# Designing an antibody against a RelE/ParE family toxin

The target is a type II toxin-antitoxin system RelE/ParE family toxin from an unclassified Brevundimonas, possibly one domain of it.

Target sequence: MKDEARLKFTARARRDLDGARAWLMQPGSGRKAHNRYVAILRALLDLQHHPLRWATSEHIGVRKRSVEGHSLLYQISRDGEFVTVLRIFGPYQDRTSL

Starting antibody Fv, numbered sequentially along each chain: VH: EVQLQQSGAELVKPGASVKLSCTASGFSIDSYLMHWVKQRPEQGLEWIGRIFPLLGLIKYDPKFQGKATITADTSSNTAYLQLSSLTSEDTAVYYCARGYSFSYWGQGTTLTVSS VL: DIVLTQSQKFMSTSVGDRVSVTCKASQNVNNYFAWYQQKPGQSPKALIYSATNRYSGVPDRFTGSGSGTDFTLTISNVQSEDLAEYFCQQSSLLTVTFGGGTKLEIK

All structures and binding effects described here are computed predictions, not measurements.

## Round 1: heavy S31D

What happens when a small serine in CDR-H1 becomes a negatively charged aspartate? Heavy S31D is strongly disfavored by the calculation. The serine rests against target R6 while its backbone hydrogen-bonds to target Q48, but the variant cannot be placed reliably. An acid might seem a natural partner for arginine, so the trouble may be a lack of room. The starting design remains the parent, the best design so far.

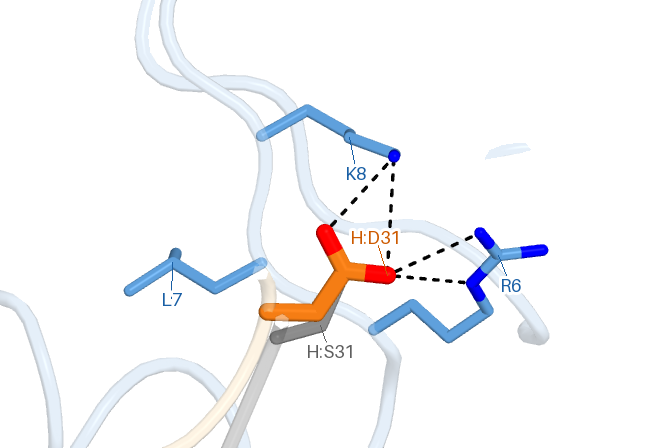
Heavy S31D beside target R6, L7 and K8, with the old side chain gray, the new one orange and target residues blue. Dashes in these pictures mark polar contacts in a single prediction; a bond that most other predictions lack is treated as absent in the text.

## Round 2: heavy Y100N

How does CDR-H3 respond to trading an aromatic ring for a short amide? The calculation favors heavy Y100N, which becomes the parent. The tyrosine lies against target R42 and bonds to target E4 through its backbone. Asparagine keeps that bond, touches target L45, and adds hydrogen bonds to target E4, R42 and the L45 backbone. Light Y32 also gains a bond to target D46. An amide both donates and accepts hydrogen bonds, which probably suits these polar surroundings.

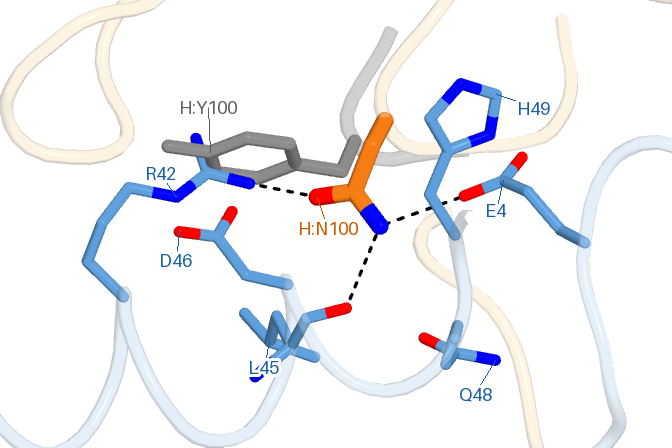
Heavy Y100N among target E4, R42, L45, D46, Q48 and H49.

## Round 3: heavy S101D with light Y32N, Y49R and L94Y

What follows from adding charges at heavy 101 and light 49, an amide at light 32 and a ring at light 94? This combination is heavily disfavored, and the parent stays.

In the parent, heavy S101 only grazes target D3 and E4. Light Y32 meets target R42 and D46, light Y49 meets target H49 and H50, and light L94 sits against target L41, R42 and L45. The variant has no dependable placement. Lost packing or an acid beside acids could be responsible, but no single replacement can be blamed.

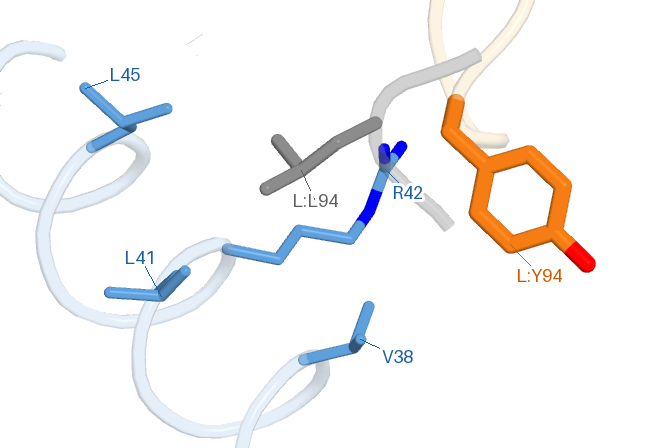
Light L94Y with target V38, L41, R42 and L45.

## Round 4: heavy L33Y, F52L, R98N and N100Y

What if rings arrive at heavy 33 and 100, while heavy 52 loses its ring and heavy 98 its charge? The calculation strongly disfavors the set, so it is dropped.

In the parent, heavy L33, F52 and N100 all touch target L45, with F52 also reaching target L7, and heavy R98 forms a salt bridge with target D3. No trustworthy complex emerges for the variant. Reshaping so much around target L45 may spoil the fit, though the individual effects are unknown.

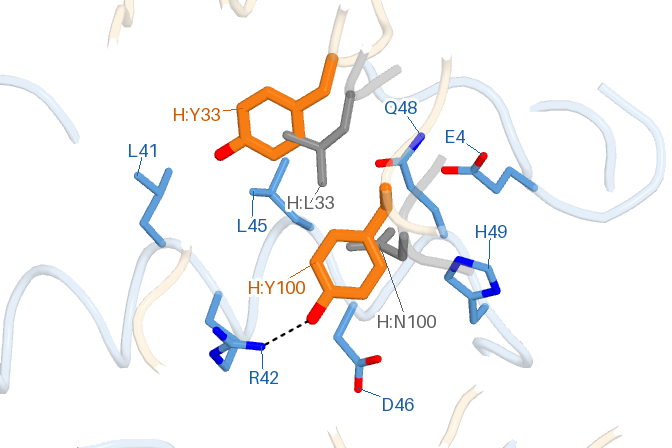
Heavy N100Y and L33Y near target E4, L41, R42, L45, D46, Q48 and H49.

## Round 5: heavy L54F

Does a larger hydrophobic side chain matter at this CDR-H2 position? Heavy L54F is neither favored nor disfavored, and leucine stays. Both residues contact target F9 and bond through their backbone to target R14. Heavy F52 gains contact with target F9 and heavy S31 a backbone bond with target L7, while heavy N100 loses its bond to target R42. The ring seems to add little that leucine does not supply.

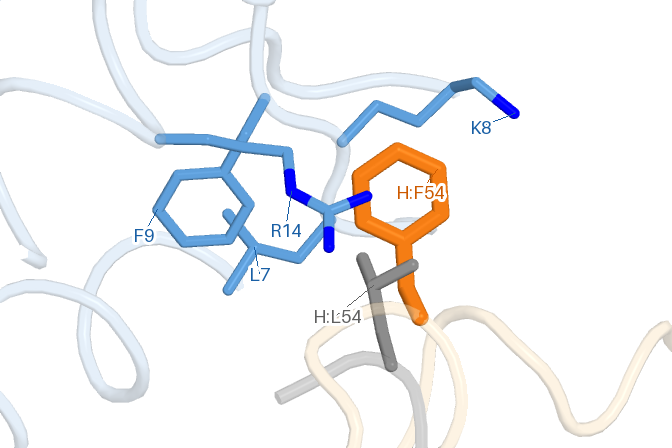
Heavy L54F beside target L7, K8, F9 and R14.

## Round 6: heavy S31E with light Y32H, Y49L and S50K

How does a longer acid at heavy 31 fare alongside histidine, leucine and lysine in the light chain? Together they are sharply disfavored by the calculation, and none is kept.

The replacements remove the serine beside target R6 and the light-chain tyrosines that hydrogen-bond to target D46 and H50. Light S50 has no lasting contact to lose. The variant's position on the target is unresolved. The result echoes heavy S31D but cannot be pinned on the glutamate.

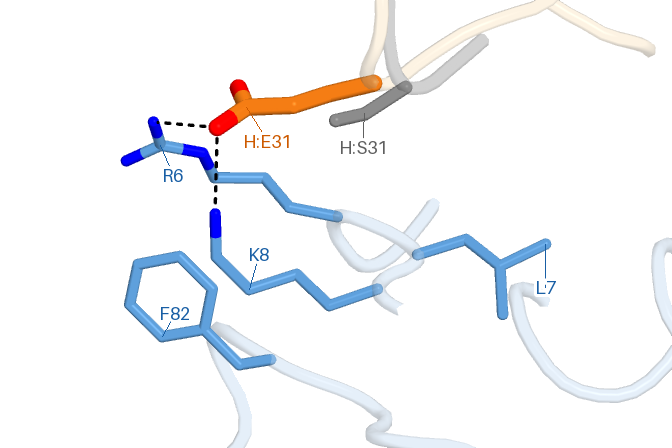
Heavy S31E near target R6, L7, K8 and F82.

## Round 7: heavy D30K

What does reversing a charge in CDR-H1 do? The calculation disfavors heavy D30K, leaving the parent in place. Neither residue touches the target steadily in this comparison, and heavy N100 and light S91 even gain contacts with target H49 and R42, respectively. The contacts therefore do not explain the result. Repulsion is possible, since heavy D30 pairs with target R6 in the starting design and target K8 is nearby.

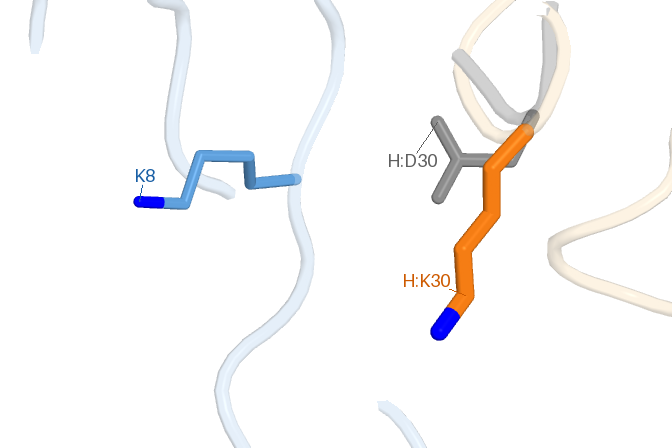
Heavy D30K and target K8.

## Round 8: light L94I

Can CDR-L3 exchange leucine for its isomer? Light L94I is disfavored by a wide margin and is discarded. Leucine nestles against L41, R42 and L45 on a target helix, whereas the isoleucine variant finds no reliable placement. Isoleucine branches closer to the backbone, which suggests that shape matters here as well as hydrophobicity.

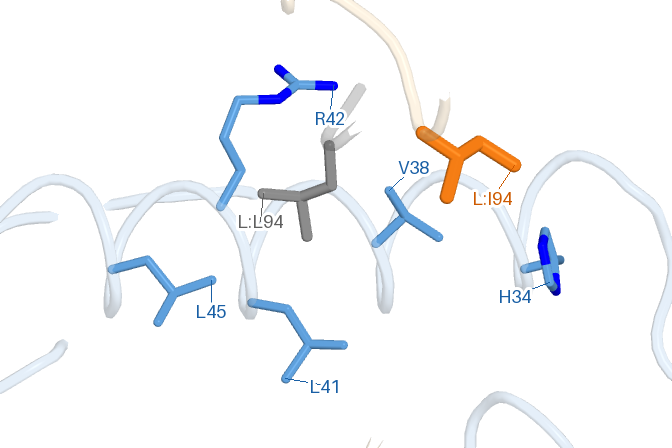
Light L94I with target H34, V38, L41, R42 and L45.

## Round 9: light L94W

And what of a much larger side chain at the same position? The calculation strongly disfavors light L94W, so leucine remains.

Tryptophan retains leucine's contacts and adds target V38, while heavy Y104 reaches target D3 and light S92 bonds to target R42. However, heavy L55 leaves target L17, and hydrogen bonds break between heavy N100 and target R42 and between light Y32 and target D46. The bulky ring probably shifts the surrounding interface.

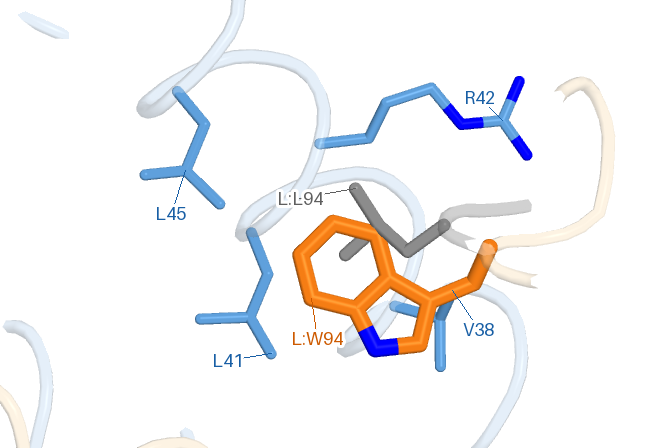
Light L94W against target V38, L41, R42 and L45.

## Round 10: heavy Y32S and L55Y with light S50H and L93I

What comes of removing a ring from CDR-H1, adding rings to CDR-H2 and CDR-L2, and putting isoleucine in CDR-L3? The group is heavily disfavored and is not carried forward.

In the parent, heavy Y32 lies along target E4, A5 and R6, and heavy L55 meets target F9, R14 and L17. Light S50 has no stable contact, and light L93 just brushes target V38. The variant cannot be positioned with confidence. The heavy replacements disturb more contacts, making them plausible but unproven causes.

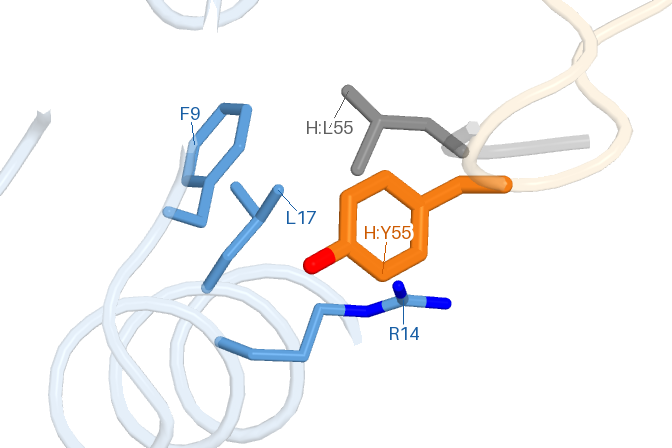
Heavy L55Y, laid onto the parent's pose, with target F9, R14 and L17.

## Round 11: heavy S31G

What if heavy 31 has no side chain at all? Heavy S31G is favored by the calculation and becomes the parent. Glycine gives up serine's contact with target R6, keeps the backbone bond to target Q48, and forms a backbone-to-backbone hydrogen bond with target L7. Heavy N100 also gains contacts with target Q48 and H49. Glycine likely lets the loop settle close to the target strand, which would also explain the poor showing of the larger acids.

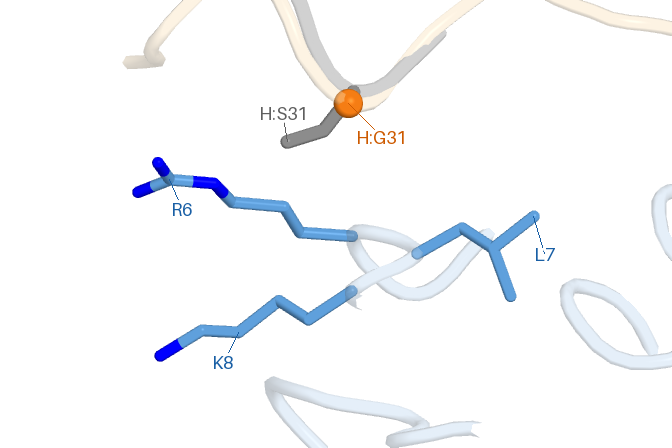
Heavy S31G beside target R6, L7 and K8.

## Round 12: heavy Y32F

How much does this CDR-H1 tyrosine's hydroxyl contribute? The calculation is essentially indifferent to heavy Y32F, and tyrosine stays. Phenylalanine loses the hydrogen bonds to the backbone of target E4 and R6 but still covers target E4, A5 and R6, while heavy S28 gains contact with R6. The ring appears to matter more than its hydroxyl.

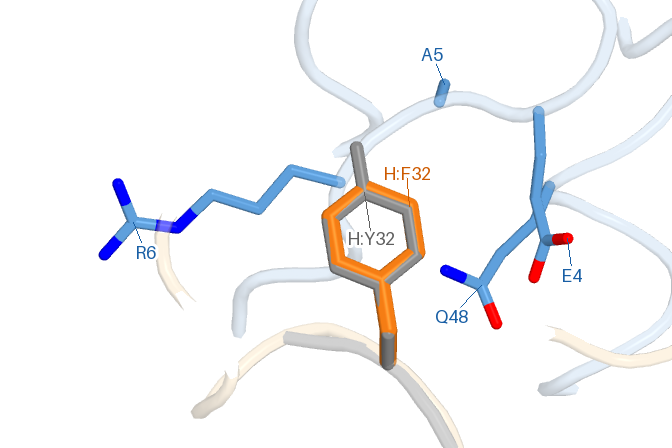
Heavy Y32F with target E4, A5, R6 and Q48.

## Round 13: light L94V

How does a smaller hydrophobic residue fare at light 94? Light L94V is disfavored, and the parent keeps leucine.

In this parent, leucine spans target V38, L41, R42 and L45, but valine reaches only V38. The backbones of light S92 and L93 gain bonds to target R42, while heavy N100 loses contacts with target R42, Q48 and H49. Taken with isoleucine and tryptophan, this suggests a site that fits leucine's particular length and branching.

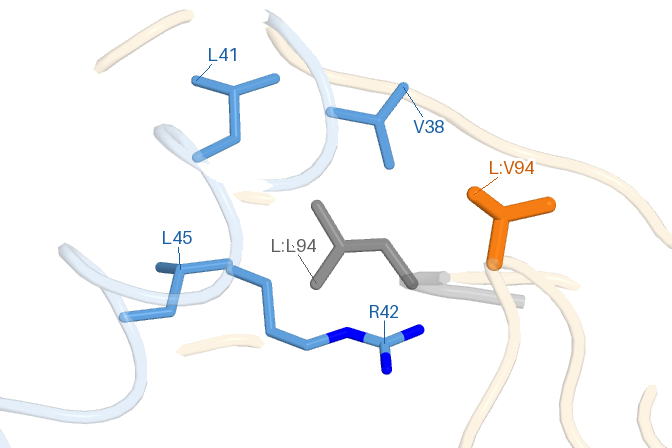
Light L94V facing target V38, L41, R42 and L45.

## Round 14: light Y55F

What does removing a hydroxyl do in CDR-L2? Light Y55F leaves the calculation's verdict about the same and is not adopted. Tyrosine skims target D3, and phenylalanine sits more firmly against it, apparently without a useful gain.

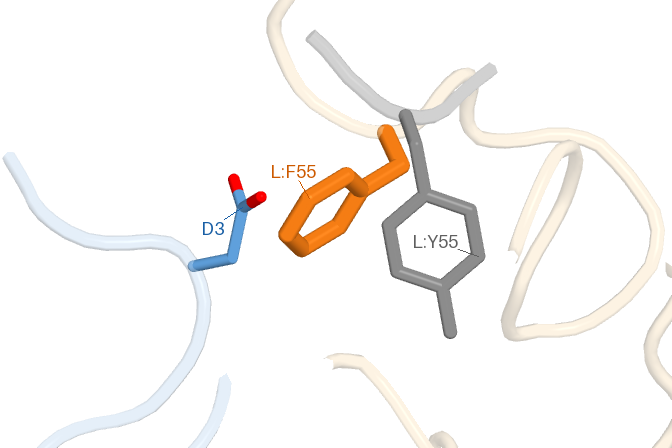
Light Y55F next to target D3.

## Round 15: heavy S28G, L54Q, R98S and S103H

What happens with glycine in CDR-H1, glutamine in CDR-H2, and serine and histidine in CDR-H3? The calculation favors this combination, and all four replacements enter the parent.

Heavy 28 only grazes target R6, before and after. Where heavy L54 touches target F9 and bonds to target R14 through its backbone, glutamine lies against target K8 and hydrogen-bonds to R14 and the backbone of target L7 and F9. An amide is well suited to such exposed backbone groups.

Heavy R98 and S103 scarcely reach target E4. Their successors engage the target's N-terminus: heavy S98 touches target M1, and heavy H103 rests against target K2 and bonds to its backbone. Heavy V2, F27 and Y32 also gather around target M1, perhaps using space the arginine vacates. These gains seem to outweigh the lost contacts of heavy L55 and L57 with target L17 and L41, and a lost bond from heavy N100 to target E4. No replacement can take individual credit.

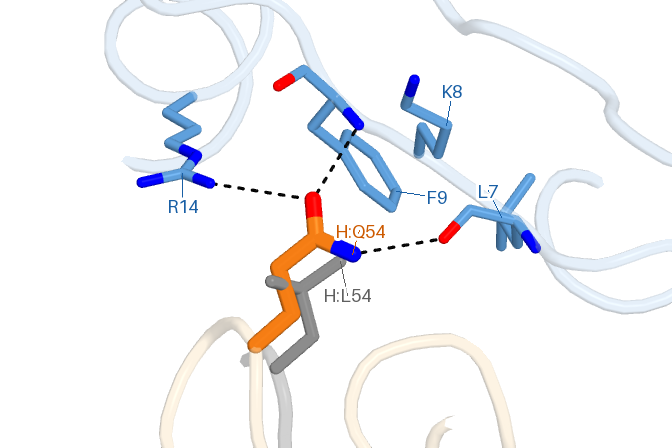
Heavy L54Q with target L7, K8, F9 and R14.

## Round 16: light S56L

What does a hydrophobic side chain do in place of this CDR-L2 serine? Light S56L is neither favored nor disfavored, so serine stays. It gives up serine's hydrogen bonds to target D3 for a glancing contact with target K2. Elsewhere, heavy N100 and light S91 gain bonds to target H49 and R42, while light Y32 loses its bond to R42 and light Y49 its contact with H49. The changes may roughly cancel.

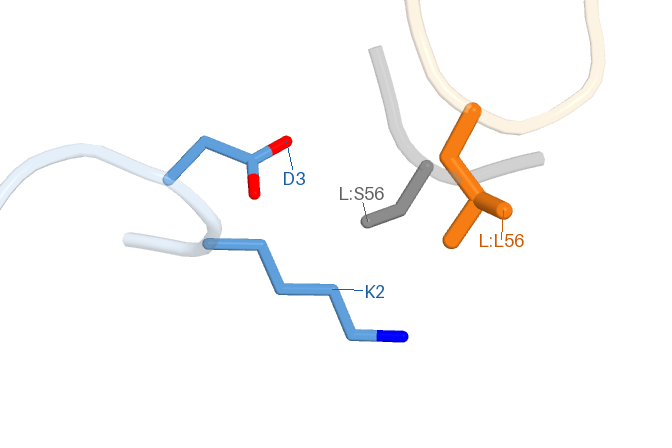
Light S56L near target K2 and D3.

## What the predictions favor

The best design comes from round 15 and is strongly favored over the start, with a confidently modelled interface. It carries heavy S28G, S31G, L54Q, R98S, Y100N and S103H, and an unchanged light chain.

Its sequence is: VH: EVQLQQSGAELVKPGASVKLSCTASGFGIDGYLMHWVKQRPEQGLEWIGRIFPQLGLIKYDPKFQGKATITADTSSNTAYLQLSSLTSEDTAVYYCASGNSFHYWGQGTTLTVSS VL: DIVLTQSQKFMSTSVGDRVSVTCKASQNVNNYFAWYQQKPGQSPKALIYSATNRYSGVPDRFTGSGSGTDFTLTISNVQSEDLAEYFCQQSSLLTVTFGGGTKLEIK

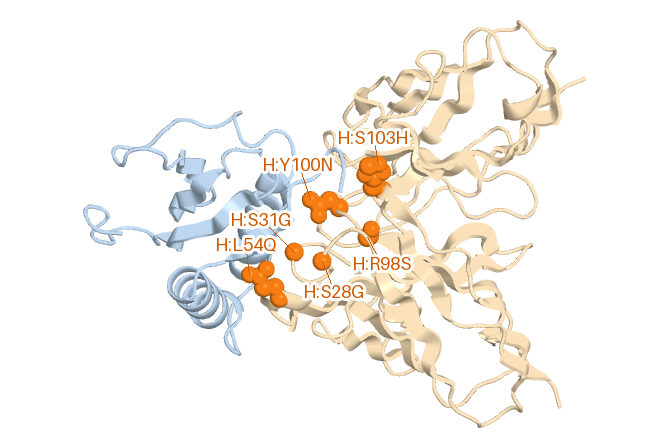
The final complex, with the target pale blue, the antibody pale orange and side chains that differ from the start as orange spheres.

Along the target strand from R6 to F9, the predictions favor close backbone contact through glycine at heavy 31, flanked by aspartate at heavy 30 and an aromatic ring at heavy 32. Heavy Q54 there, and heavy S98 and H103 at the target's N-terminus, are supported only as a group with heavy G28.

On the target helix from V38 to L45, they favor leucine at light 94 and a small amide at heavy 100. Heavy L33 and F52 add hydrophobic contact with target L45, and light Y32 and Y49 bond to target R42, D46 and H50, though none of these is tested alone.

The predictions argue against an acid at heavy 31, lysine at heavy 30, and isoleucine, valine or tryptophan at light 94. Phenylalanine at heavy 32, heavy 54 or light 55, and leucine at light 56, are tolerated but bring no predicted gain.